Scientist: Which surface of the target does the binder cover?

Colleague: A mostly helical patch, with neighboring loops, on a BadM/Rrf2 family transcriptional regulator from Bacillota. All structures and binding effects here are computed, not measured.

Scientist: The target sequence is MRVSTRVRYGTRALVDIAEHHGNGPVCLRDIARRQKVSQPYLEQLILLLKAAGLVRSIRGARGGFVLARDPAEISMIEVMTTLGWESEVVDCVGDPGSCSRAGACGMRDFWCRLSDAVSKVVGSTTLADLMQEQAETSNSHCRPGYRRVGC

Our starting minibinder, the first baseline, is GREELFRRFIRFLGILAAQGDDEDPRENEALRAVAQEVADLRERPASEAEIEAAYRRHKRRYLGQ

The predicted pose of the binder on its target:
């Protein structure tokens, strides 16, 4: 299973808005610069986040983007599925017909358990949790050898 | 309710996003069009009937359902 570019950068854009909106609406140009994403691609990502009700636009010269909901109420499963995330670790978990051995394959139960574990992590993680984990990382430099998603 | 209809609409958006090519935004014209209408519907007091009609129209057009 791989996290797509859209899911990665869409999540990073959302976190960026969440971390900076306390200083007023966050403008597109600043997000694009900080996240190193082209403005046209970022516009598409933001549009998805707006459609999902995660972000609102504020009009005017001091306008930009703000979170639409409390980050503690935003589940990462909502964010990632909006961005096109597929939770199954192998095709046969989500589509038994894609595997010629589906009815006889003992390994399918293991893949199902793995997919459930991934979905449980994503479903129990909020945007507020990610913001706190990022703040903790920023307060101490990563030590070599400790694995982090996206580090 | 209104929010439940949006949840269905957003699930449909997720399906479109999963089918698209990440690196070619022009091939995601359906995704952009649907996402734009959902965003517009959220910004105004759209009725449940309007939201459901838009959902059915886009599903029929882009998924043949």
């Amino acid at each position: 299973m791989r996290v797509s570019t859209r899911v990665r950068y869409g999540t990073r854009a959302l976190v960026d808005i969440a971390e900076h909106h306390g200083n007023g609406p966050v403008c597109l140009r600043d997000i694009a610069r900080r996240q190193k994403v082209s403005q046209p691609y970022l516009e598409q990502l933001i549009l998805l986040l707006k459609a999902a009700g995660l972000v609102r636009s504020i009009r005017g010269a001091r306008g930009g983007f703000v979170l639409a909901r409390d980050p503690a109420e935003i589940s990462m499963i909502e964010v990632m599925t909006t961005l096109g995330w597929e939770s199954e670790v192998v095709d046969c978990v989500g589509d038994p017909g894609s595997c010629s051995r589906a009815g006889a394959c003992g390994m399918r139960d293991f893949w199902c358990r793995l997919s459930d574990a991934v979905s449980k992590v994503v479903g129990s993680t909020t945007l507020a949790d990610l913001m706190q984990e990022q703040a903790e990382t920023s307060n101490s430099h990563c030590r070599p050898g400790y694995r982090r998603v996206g580090c | 309710g209104r929010e439940e209809l949006f949840r269905r609409f957003i699930r449909f958006l997720g399906i479109l996003a999963a089918q698209g090519d990440d690196e070619d935004p022009r091939e995601n014209e359906a995704l952009r069009a649907v996402a734009q209408e959902v965003a517009d519907l959220r910004e105004r007091p759209a009725s449940e009937a309007e939201i459901e009609a838009a959902y059915r129209r886009h599903k029929r057009r882009y998924l043949g359902q």

What happens when binder Pro25 goes to Asp and Ala35 to Val?

Colleague: The predicted effect is strongly negative. Pro25 has no stable contact, while Ala35 rests against target Leu47. Valine may crowd that spot, but the mutant has no reliable pose to check.

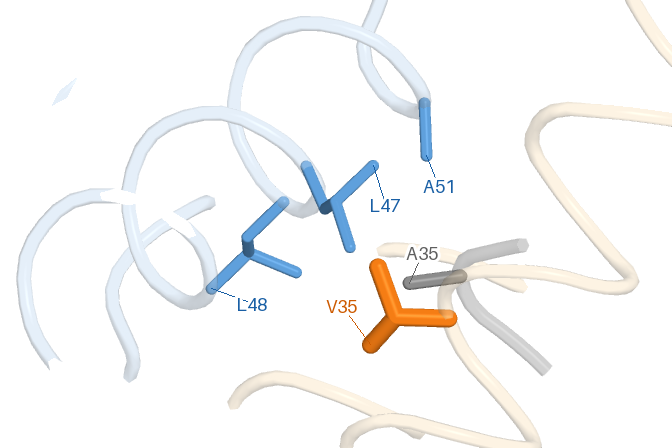
Ala35 to Val near target Leu47, Leu48 and Ala51, with the old side chain gray, the new orange and target residues blue. In every panel, a dashed line is a polar contact in that particular model; the text follows the consensus of the predictions, so the two can differ.

Scientist: And Gly20 to Ala with Glu27 to Ala?

Colleague: Predicted binding is improved, making this the baseline. Loop residue 20 now grazes target Arg6, while residue 27 stays out of contact. Alanine might stiffen the loop, though either substitution could be responsible.

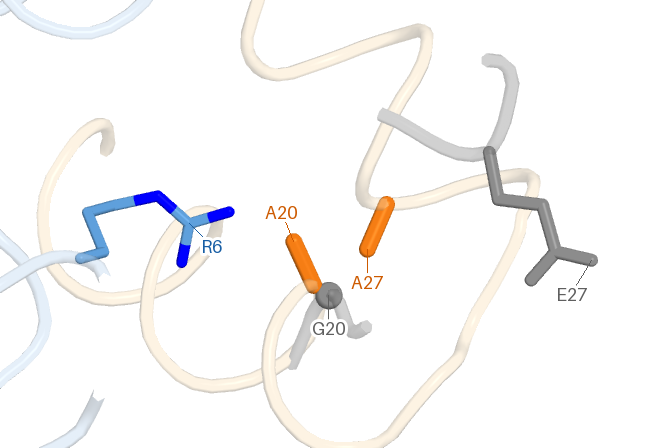
Gly20 to Ala and Glu27 to Ala, with target Arg6.

Scientist: In the second helix, what about Val38 to Ile and Ala39 to Val?

Colleague: That mutant scores above the baseline and replaces it. Residue 38 still meets target Ala51, and residue 39 now reaches Ala51 as well as Lys50. Slightly larger hydrophobic groups probably cover the small alanine better.

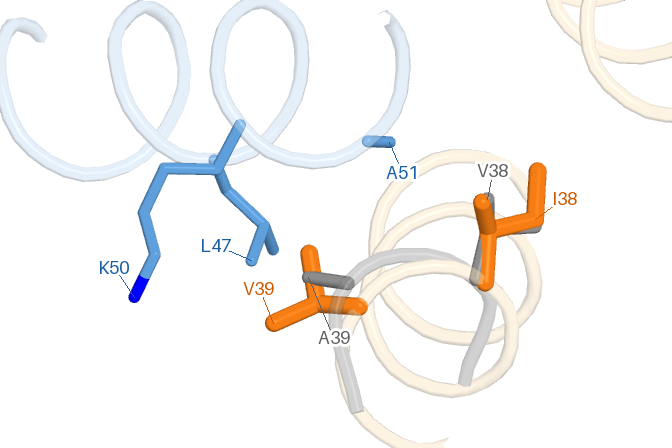
Val38 to Ile and Ala39 to Val beside target Leu47, Lys50 and Ala51.

Scientist: Suppose Ala18 goes to Arg and Arg42 to Asn.

Colleague: They are predicted to destabilize the complex greatly. Residue 18 still lies against target Gly84 and Glu86. Asparagine, probably too short, loses Arg42's packing and backbone hydrogen bond at target Ala51. Binder Glu43 also loses its salt bridge to target Lys50.

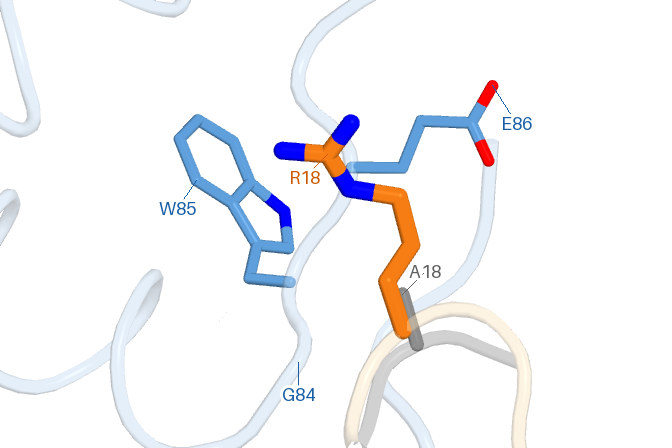
Ala18 to Arg near target Gly84, Trp85 and Glu86.

Scientist: How do Arg32 to Leu and Ala35 to Phe fare?

Colleague: Far below the baseline, with no trustworthy placement. Arg32 skims target Gln44 and Leu47 beforehand, and Ala35 sits against Leu47. A ring might not fit there, but that is inference.

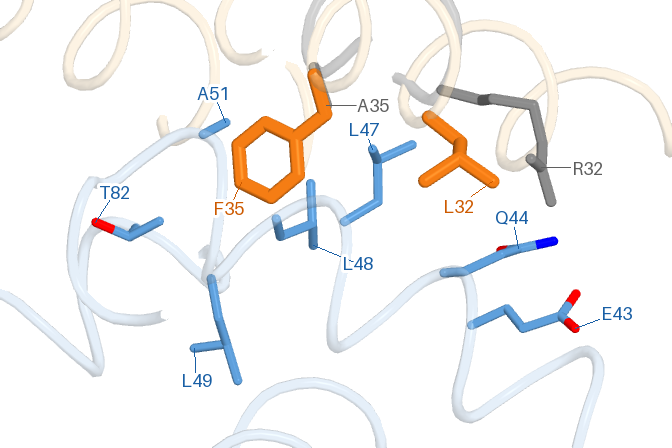
Arg32 to Leu and Ala35 to Phe, overlaid on the baseline pose near target Gln44, Leu47 and Leu48.

Scientist: What of Ile10 to Val with Gln36 to Arg?

Colleague: The predicted effect is positive, so both carry forward. Residue 10, in the first helix, keeps target Ala52 but releases Ala51. Arg36 leans on target Leu47, which glutamine only brushes, and binder Arg42 gains a hydrogen bond to Ala52's backbone. The helices may settle more snugly.

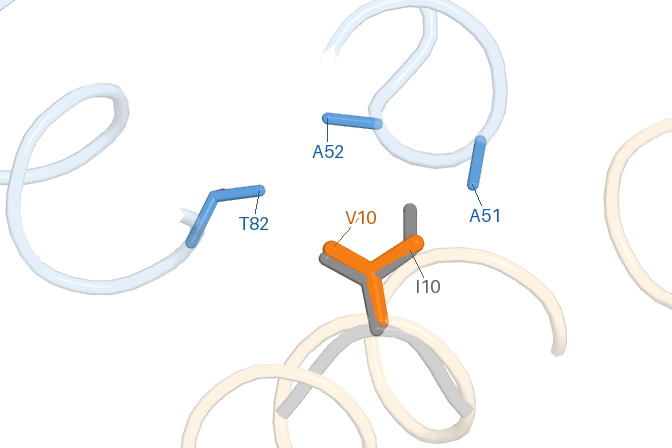
Ile10 to Val near target Ala51, Ala52 and Thr82.

Scientist: And Leu13 to Ile with Asp21 to Asn?

Colleague: Predicted binding is reduced. Isoleucine only grazes target Leu48, where leucine packs. Neutral Asn21 loses aspartate's salt bridge to target Arg6 and hydrogen bond to Ser4, and binder Arg42 lets go of Ala52. Both shape and charge may matter.

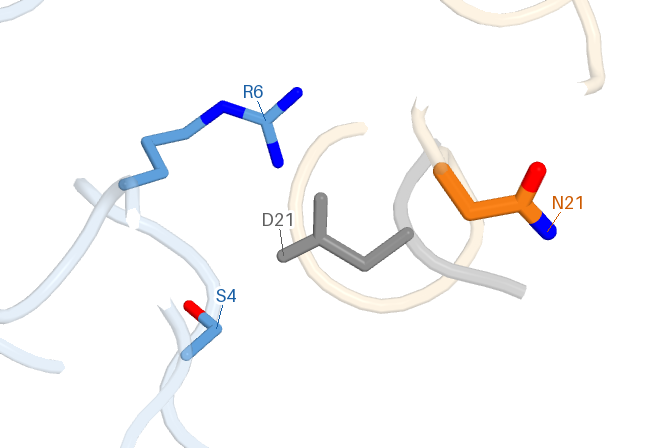
Asp21 to Asn beside target Ser4 and Arg6.

Scientist: What about Phe12 to Leu, Gln19 to Arg and Ala30 to Val?

Colleague: Together they are predicted to stabilize the complex, giving a new baseline. None makes steady target contact before or after, so any effect seems indirect. Hydrogen bonds do appear from binder Ala20's backbone to target Arg6, and from binder Arg32 to target Gln44.

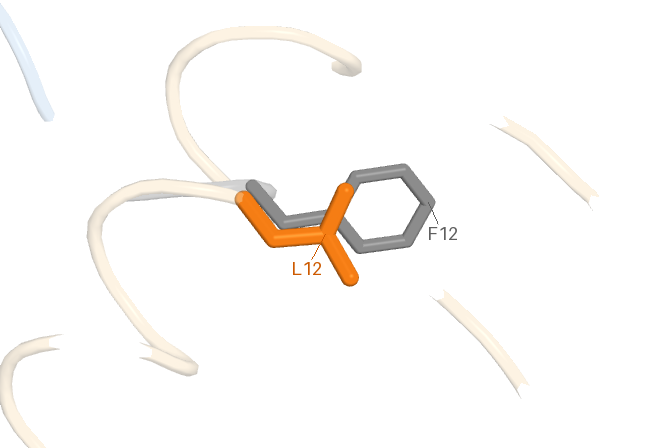
Phe12 to Leu, with no target residue near enough to draw.

Scientist: Take Val10 to Gln, Ala35 to Thr and Glu37 to Arg.

Colleague: This mutant scores far lower. Gln10 keeps target Ala52 and adds hydrogen bonds to Glu78 and Thr82, Thr35 touches Leu48 besides Leu47, and residue 37 stays clear. However, binder Ala20 and Arg32 lose their hydrogen bonds, so the new contacts may come at the expense of overall fit.

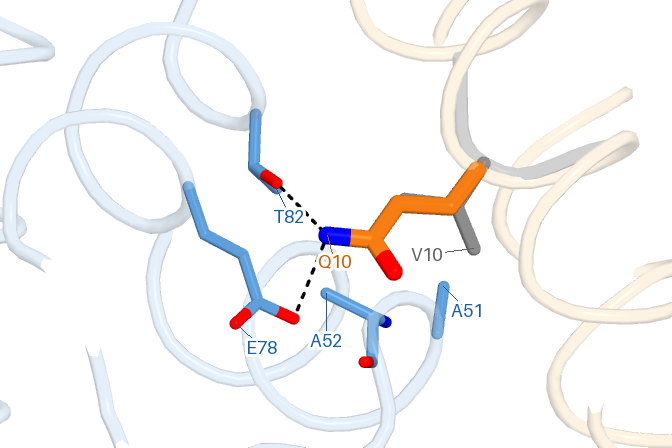
Val10 to Gln among target Ala52, Glu78 and Thr82.

Scientist: How about Val10 to Phe and Ala20 to Asp?

Colleague: They are predicted to impair binding severely. In the baseline, Val10 meets target Ala52 and Ala20's backbone bonds to target Arg6. Phenylalanine may be too bulky, but the mutant's pose is too uncertain to tell.

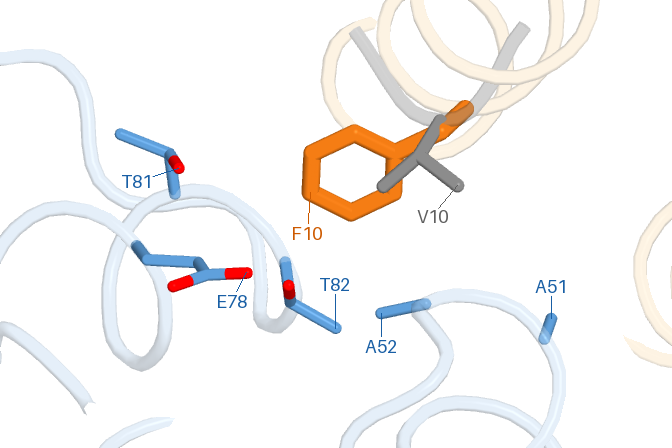
Val10 to Phe near target Ala51, Ala52 and Thr82.

Scientist: And Ile38 to Ala with Val39 to Trp?

Colleague: Predicted binding is sharply reduced. Ala38 hardly reaches target Ala51, while Trp39 retains valine's partners, Lys50 and Ala51. Binder Leu13 leaves target Leu48, and the Ala20 and Arg32 hydrogen bonds vanish. Redistributing bulk may shift the whole binder.

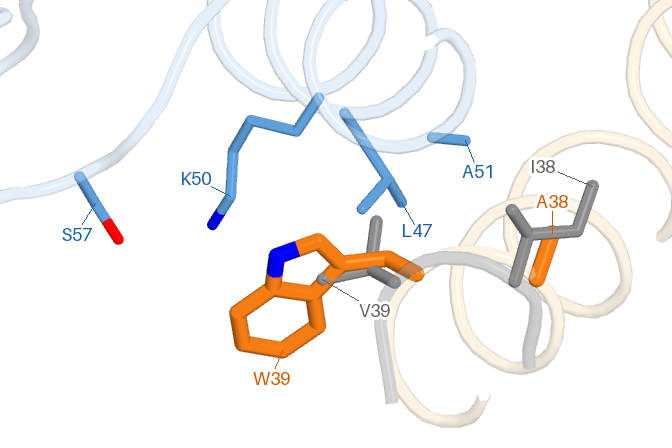
Ile38 to Ala and Val39 to Trp beside target Lys50 and Ala51.

Scientist: What do Val10 to Ala and Arg42 to Lys do?

Colleague: Their predicted effect is negative. Ala10 makes only glancing contact with target Ala52. Lysine skims the region without arginine's hydrogen bonds to the Ala51 and Ala52 backbone, perhaps because arginine's broad tip bridges carbonyls better.

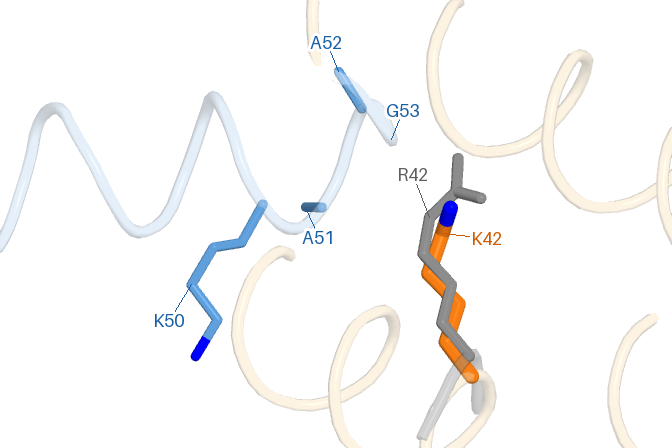
Arg42 to Lys near target Lys50, Ala51, Ala52 and Gly53.

Scientist: Consider Phe6 to Tyr, Gly14 to Leu and Leu31 to Phe.

Colleague: The mutant scores far below the baseline. Binder residue 6 remains out of contact. Leu14 presses on target Leu48, Leu83 and Gly84, where glycine only skirts the surface, and Phe31 spreads from Leu48 to Gln44 and Leu47. But binder Ala17 loses target Arg6, and Ala18 loses Gly84 and Glu86. The bulk may pry the first helix away.

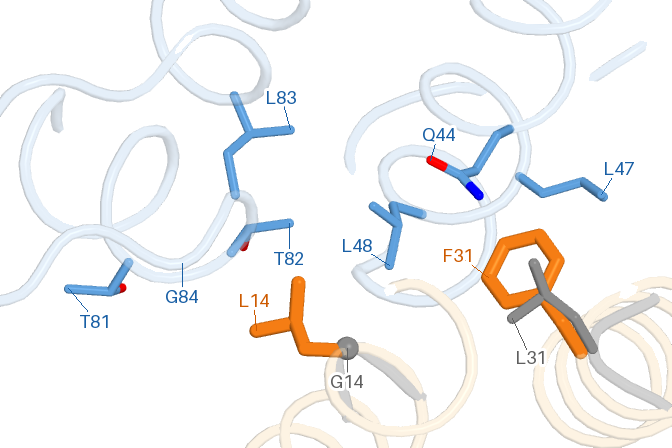
Gly14 to Leu and Leu31 to Phe near target Leu47, Leu48 and Leu83, with the old binder overlaid on the new pose.

Scientist: What about Gly14 to Ser and Asn28 to Gln?

Colleague: Predicted binding is essentially unchanged, so the baseline stays. Serine adds a hydrogen bond to target Thr81's backbone, and glutamine preserves asparagine's bond to target Arg6. Both seem tolerated.

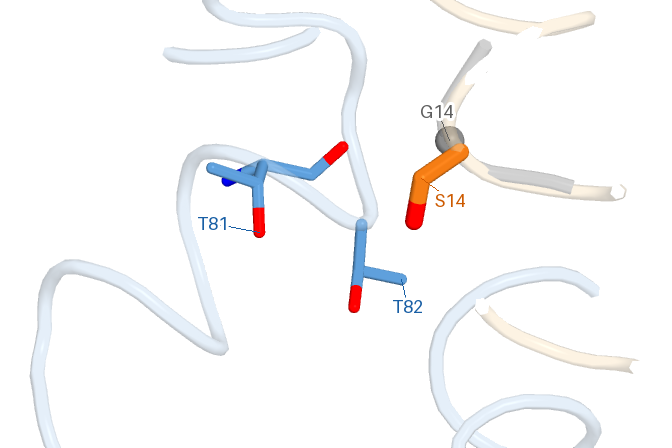
Gly14 to Ser beside target Thr81 and Thr82.

Scientist: And Gly14 to His, Leu31 to Tyr and Ala35 to Arg?

Colleague: A large destabilization is predicted, and no dependable pose emerges. All enlarge residues facing the target, near Thr82, Leu48 and Leu47 respectively, so crowding is plausible but unconfirmed.

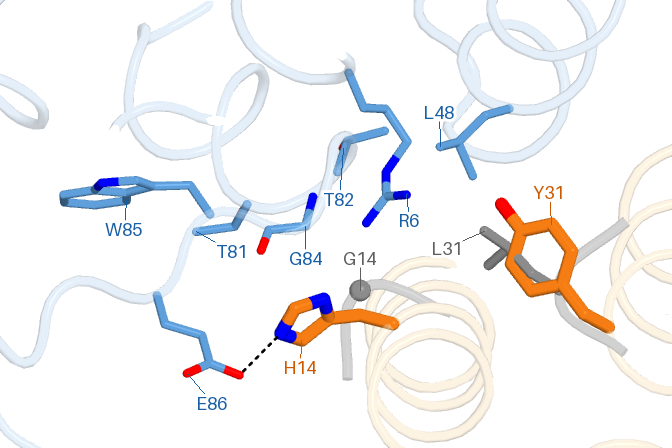
Gly14 to His and Leu31 to Tyr near target Arg6, Leu48 and Thr82.

Scientist: How do Leu13 to Phe, Asn28 to Leu and Leu31 to Tyr compare?

Colleague: Predicted binding is greatly reduced. Phe13 keeps target Leu48, but Tyr31 loses it. Leu28 cannot replace asparagine's hydrogen bond to target Arg6, and binder Ala20's bond goes too. Either disruption could contribute.

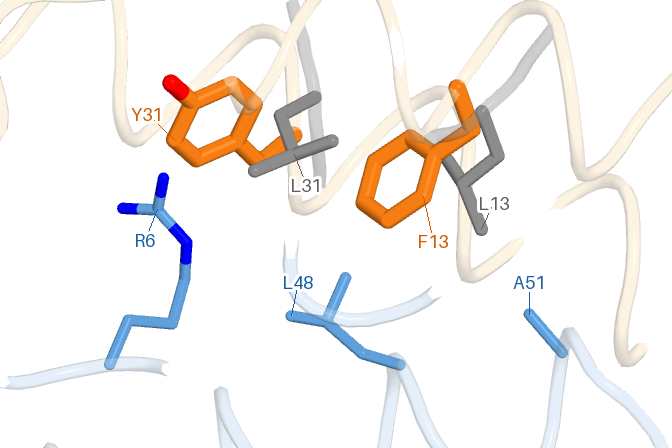
Leu13 to Phe and Leu31 to Tyr near target Arg6, Leu48 and Ala51.

Scientist: Which design is best overall?

Colleague: The baseline carrying Val10, Leu12, Arg19, Ala20, Ala27, Val30, Arg36, Ile38 and Val39. It scores far above the start, with a confidently predicted interface: GREELFRRFVRLLGILAARADDEDPRANEVLRAVAREIVDLRERPASEAEIEAAYRRHKRRYLGQ

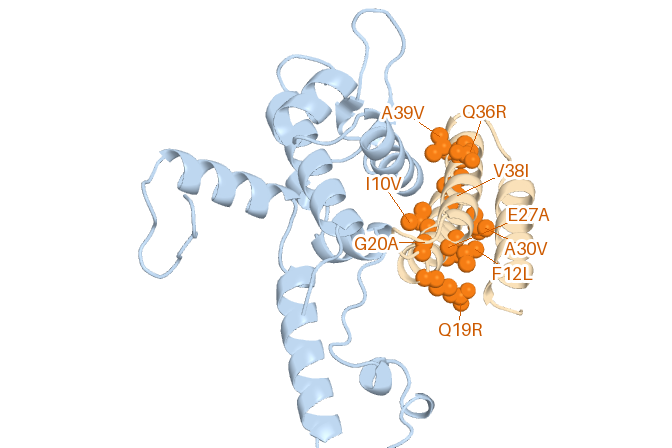
The final complex, with the target pale blue, the binder pale orange and side chains differing from the start as orange spheres.

Scientist: So what does this target want from a binder?

Colleague: The predictions favor a close-fitting aliphatic core: binder Leu13 and Leu31 on target Leu48, Ala35 on Leu47, Ile38 and Val39 on Ala51, and Val10 on Ala52. Binder Ala18 covers target Gly84 and Glu86.

Around that core, they favor polar anchors. Target Arg6 pairs with binder Asp22, Asn28 and the backbones of Ala17 and Ala20. Binder Arg32 bonds to target Gln44, Arg42 to the Ala51 and Ala52 backbone, and Glu43 to Lys50.

They disfavor aromatic rings at binder positions 10, 31 and 39, enlarging Ala35, going beyond serine at 14, replacing Arg42, and removing polar partners near target Arg6. Since the substitutions come in groups, each preference is an inference.